The target was a DUF2283 domain-containing protein from Gemmatimonadaceae, possibly a single domain of it.

Target sequence: MKWTYDPSVDALMITLLPGKRSKRAEELRPGLICDFDAAGHPISIEILEASSHLPLKNLERLPLPGVMLTLLEASRRAGLDPATLRQQIHNKRLRATKRRREWWVDPSALQDYLDSRAPQGRRNGRKNSARRPVTY

Starting nanobody, numbered sequentially along the chain: QVQLVESGGGLVQPGGSLRLSCAASGFTLNDYSMYWVRQAPGKGPEWLSHMAKGSDFIKYTDSVKGRFTISRDNAKNTLYLQMNSLKPDDTAVYYCVALSYDDGPQRYWGQGTQVTVSS

All structures and binding effects described here were predicted by computation, and none was measured in a laboratory.

The first mutant swapped Y to R at position 101 and R to Y at position 107, both in CDR3, and scored about level with the starting nanobody. Neither could be placed reliably on the target, so there were no contacts to compare. The starting design remained the parent sequence.

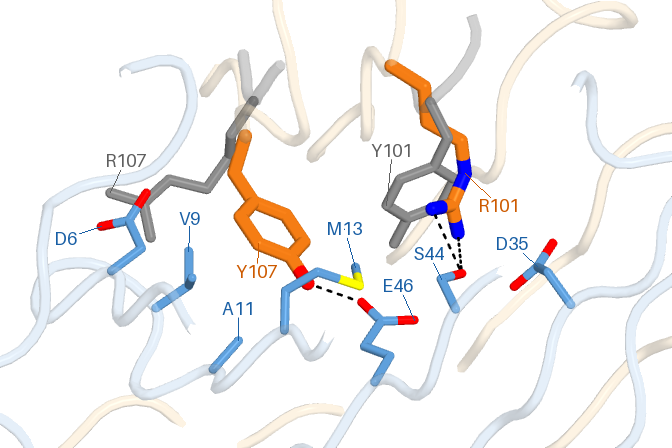
The swaps at 101 and 107 near target M13, D35 and E46, with the old binder laid onto the new pose, old side chains gray, new ones orange and target residues blue. Throughout, dashed lines are the polar contacts of just the one model drawn; the text goes by what most predictions agree on, which may be fewer bonds.

Swapping F to N at position 57 and K to D at position 59, in CDR2, decreased predicted affinity. The binder gave up an aromatic ring and reversed a charge, but with the binding mode still uncertain, no contact could account for the decline.

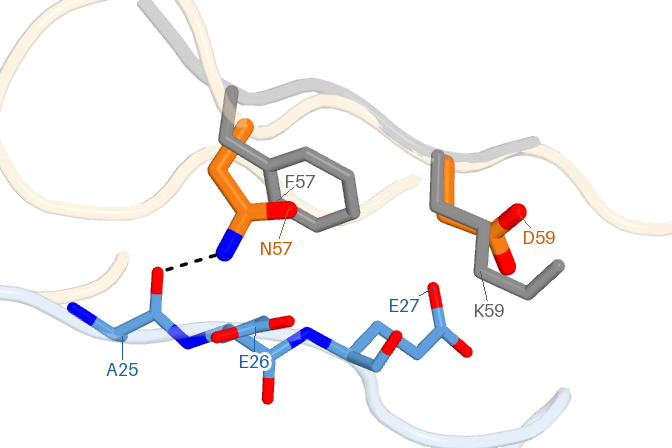
The swaps at 57 and 59 near target A25, E26 and E27, with the old binder laid onto the new pose.

A triple mutant, K to R at position 53, P to H at position 105 and R to N at position 107, scored far above the parent sequence. A well-defined complex now emerged. In CDR2, R53 lay against target S22, formed a salt bridge with target D35 and hydrogen-bonded to target S44; arginine's broad guanidinium group suits several partners at once. In CDR3, H105 made a backbone-to-backbone hydrogen bond with target V67, and N107 bonded to the backbone of target P65. The gain could not be apportioned among the swaps, and all were carried into the new parent sequence.

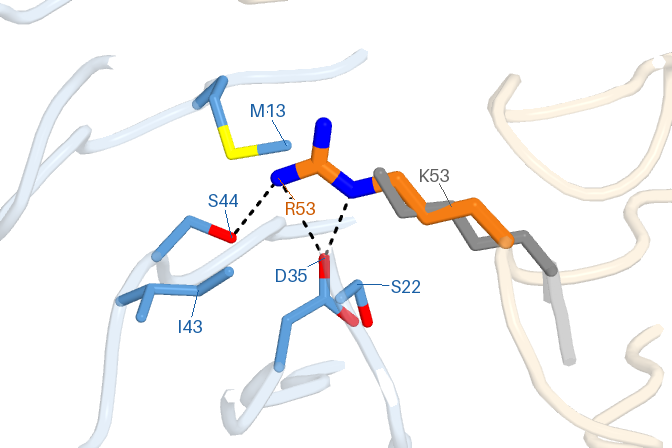
K to R at position 53, with target S22, D35 and S44.

With S to Y at position 100 in CDR3, the binder was far less likely to bind, by the model. The serine had only grazed target P65 and G66, and the tyrosine merely brushed target K20. Meanwhile binder Y101 lost its hold on target E46, and binder H105 its bond to target V67. The bulky ring probably disturbed the loop while offering little itself.

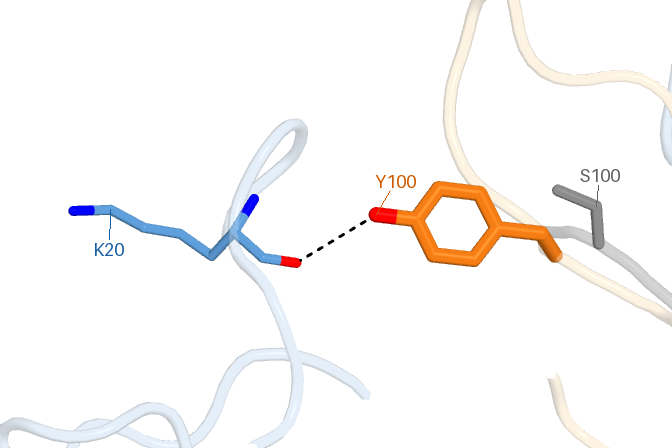
S to Y at position 100, with target K20.

Predicted affinity fell sharply with Y to A at position 101. The tyrosine had rested on target M13, E46 and P65 and hydrogen-bonded to E46, whereas alanine touched only target D35. Binder residues 105 and 107 also lost their bonds to the target backbone, suggesting that the ring had helped seat the whole of CDR3.

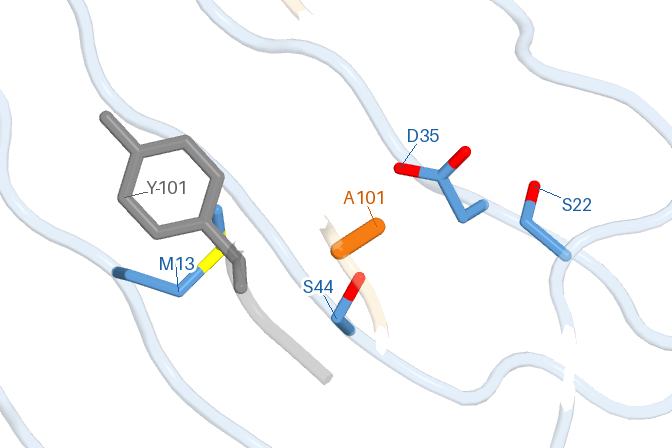
Y to A at position 101, with target M13, D35 and S44 and the old binder laid onto the new pose.

The mutant with S to M at position 55, in CDR2, scored far below the parent sequence. Serine had sat against target A25, but methionine found no stable partner. The binder shifted, breaking the salt bridge from its K59 to target E27. There appeared to be too little room here for a long side chain.

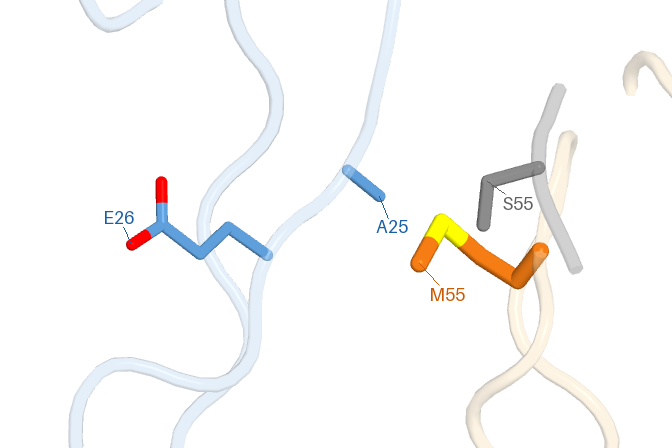
S to M at position 55, with target A25 and E26.

Pairing Y to L at position 35, in CDR1, with S to L at position 100 decreased predicted affinity. Binder Y35 had covered target V9 and L48 while hydrogen-bonding to target E46. Leucine, shorter and without a hydroxyl, kept only V9. Binder L100 scarcely reached target M13, and the nanobody settled in a different position. Either swap could have been responsible.

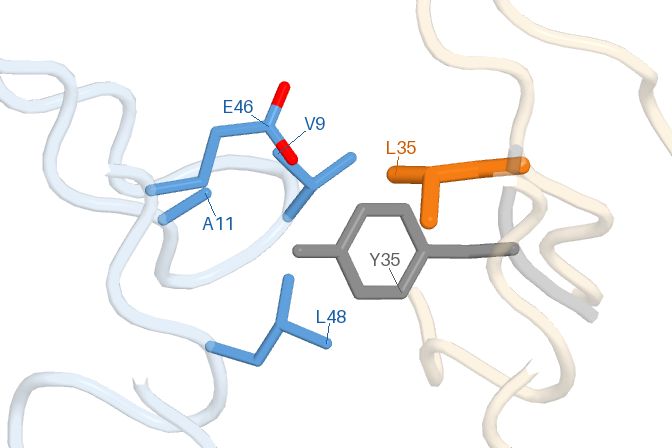
Y to L at position 35, with target V9, E46 and L48.

On its own, Y to R at position 35 made binding much less likely, by the model. Arginine might have paired with the acidic target E46, but it contacted only target V9, and binder H50 lost its own bond to E46. Both replacements at this position suggested that tyrosine fitted because it combined a nonpolar face with a well-placed hydroxyl.

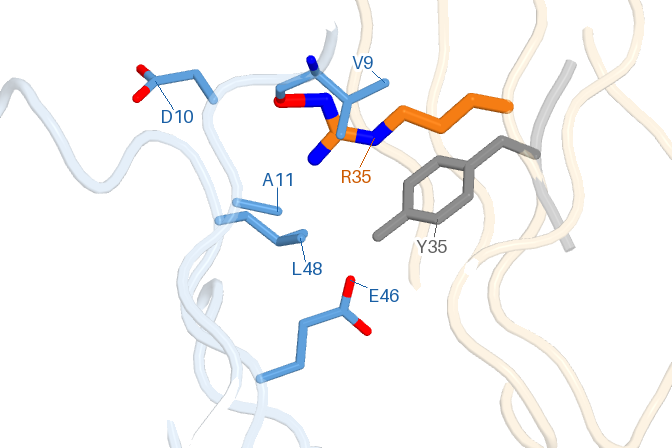
Y to R at position 35, with target V9, E46 and L48.

Next came S to R at position 55 with Y to I at position 101, and predicted affinity decreased steeply. Like methionine, arginine at 55 held no lasting contact. Isoleucine met target M13 and S44 but gave up the tyrosine's interactions with target E46 and P65. As the binder moved, its R53 lost the bond to target S44, and its K59 traded target E27 for E49. Both swaps plausibly contributed.

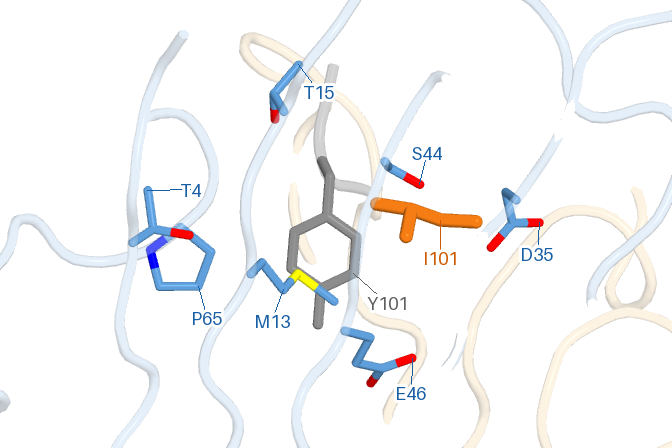
Y to I at position 101, with target M13, S44, E46 and P65.

Swapping Q to M at position 106, in CDR3, gave a mutant that scored below the parent sequence. Both side chains leaned on target P107, so the contacts did not explain the difference.

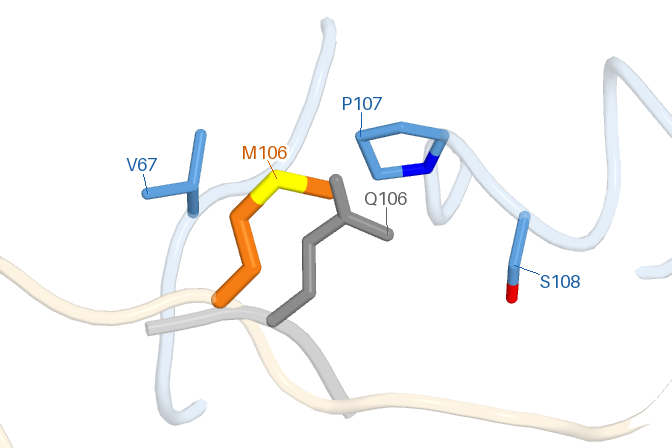
Q to M at position 106, with target V67, P107 and S108.

The reversion of H to P at position 105 left the nanobody far less likely to bind, by the model. The backbone bond to target V67 survived, but the binder shifted: its D103, Q106 and W109 lost contact with target K2, P107 and R95, respectively. Proline's rigid ring may have imposed a less suitable shape on CDR3. This swap isolated histidine as an important part of the earlier triple mutant.

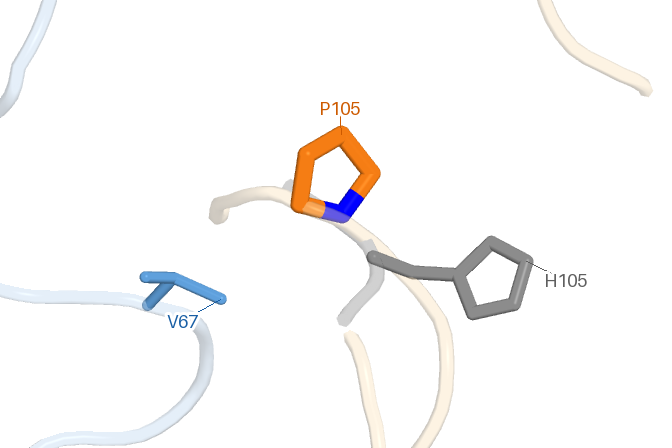
H to P at position 105, with target V67.

Three swaps together, S to H at position 55, L to R at position 99 and Y to R at position 108, brought a large decrease in predicted affinity. Previously, binder S55 had contacted target A25, binder L99 had contacted target D6, and binder Y108 had just reached target S108. The mutant had no dependable binding mode, so the cause stayed unresolved, although position 55 had again been enlarged.

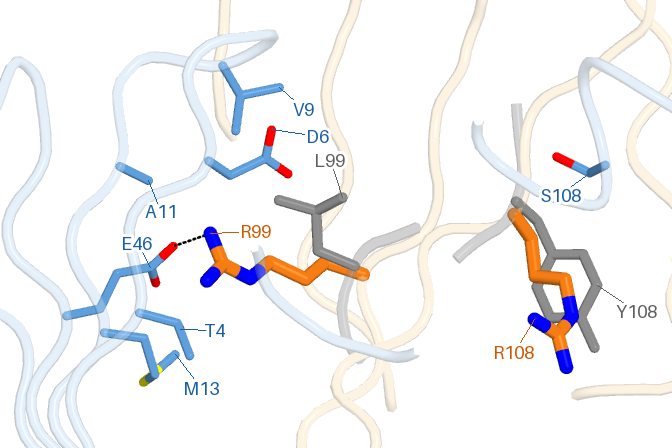
L to R at position 99 and Y to R at position 108, with target D6, M13 and S108.

With N to I at position 107, the design scored far below the parent sequence. Asparagine had hydrogen-bonded to the backbone of target P65, which an isoleucine side chain cannot do. Isoleucine instead settled against target D6 and M13, and the shifted binder lost contacts from its L99 to target D6, Y101 to target E46 and D103 to target K2. The small polar amide had probably helped keep the loop in register.

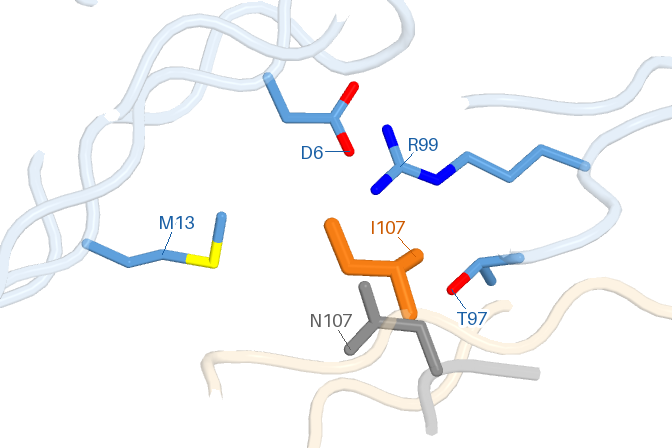
N to I at position 107, with target D6 and M13 and the old binder laid onto the new pose.

Swapping Y to W at position 101 greatly increased predicted affinity. Tryptophan gave up the hydrogen bond to target E46 and the contact with target P65, but spread across target M13, S44, I45 and E46 and added a hydrogen bond, involving backbone, with target T15. Binder L99 also reached target M13. Considered alongside alanine and isoleucine, this suggested that broad aromatic coverage of these strands mattered more than the tyrosine hydroxyl. This mutant became the parent sequence.

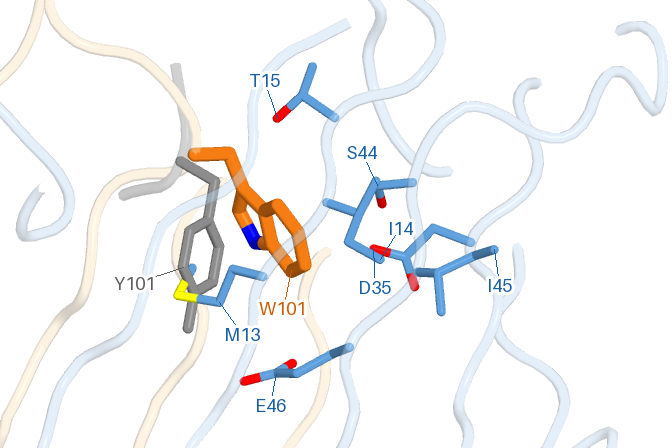
Y to W at position 101, with target M13, T15, S44, I45 and E46.

The mutant combining G to R at position 104 with Q to Y at position 106 was more likely to bind, by the model. Like the glycine, R104 only skimmed target V67. Binder Y106 kept the contact with target P107, extended onto target V67 and hydrogen-bonded to target R77, while binder N107 gained a backbone hydrogen bond with target S108. The contacts pointed toward the tyrosine, though neither swap was made alone. Both entered the parent sequence.

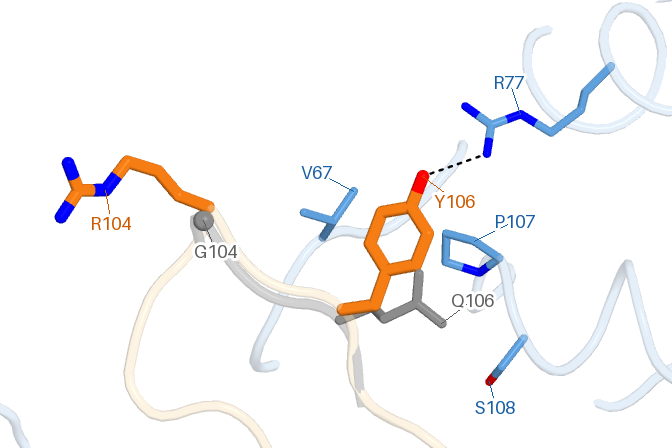
G to R at position 104 and Q to Y at position 106, with target V67, R77, P107 and S108.

Predicted affinity dropped a long way with Y to L at position 106. Leucine preserved the packing against target V67 and P107 but could not bond to target R77, and binder N107 lost a hydrogen bond to target D106. As with methionine earlier, nonpolar contact alone seemed insufficient here.

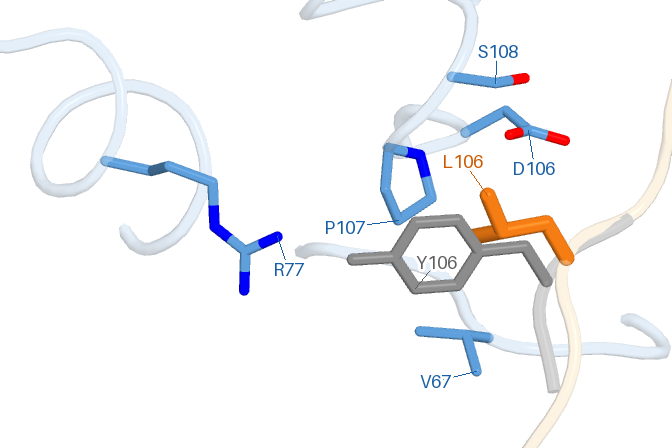
Y to L at position 106, with target V67, R77, D106 and P107.

The best design overall therefore carried R53, W101, R104, H105, Y106 and N107. It scored far above the starting nanobody, and its interface was modelled with confidence.

Final sequence: QVQLVESGGGLVQPGGSLRLSCAASGFTLNDYSMYWVRQAPGKGPEWLSHMARGSDFIKYTDSVKGRFTISRDNAKNTLYLQMNSLKPDDTAVYYCVALSWDDRHYNYWGQGTQVTVSS

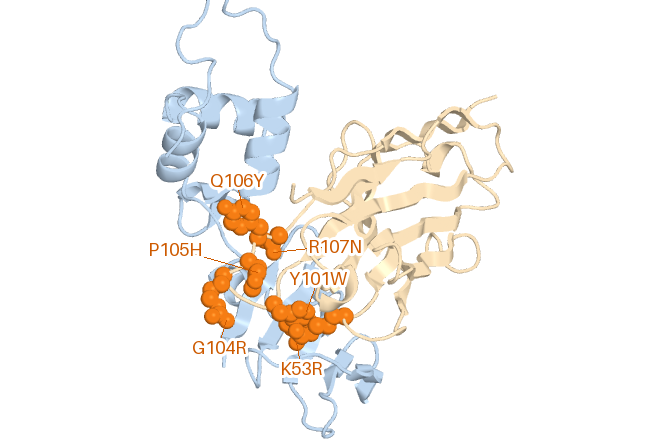
The whole final complex, with the target pale blue, the binder pale orange and side chains that differ from the start as orange spheres.

The predictions favored a binder that covered the target's strands with aromatic side chains and secured them with polar contacts. Tryptophan at 101 lay over target M13 and S44 to E46, while tyrosine at 35 covered target V9 and L48 and joined binder S33 and H50 in bonding to target E46. Salt bridges linked binder D31, R53, K59 and D103 to target R21, D35, E27 and K2, respectively, though none of these binder residues was varied alone. Further along CDR3, the model preferred histidine to proline at 105, a tyrosine able to reach target R77 at 106, and asparagine at 107 to bond with the target backbone.

The predictions disfavored enlarging the serines at 55 and 100, shrinking the ring at 101, replacing the tyrosine at 35, and putting aliphatic side chains at 106 or 107. Added bulk appeared useful only where the target offered a surface to receive it.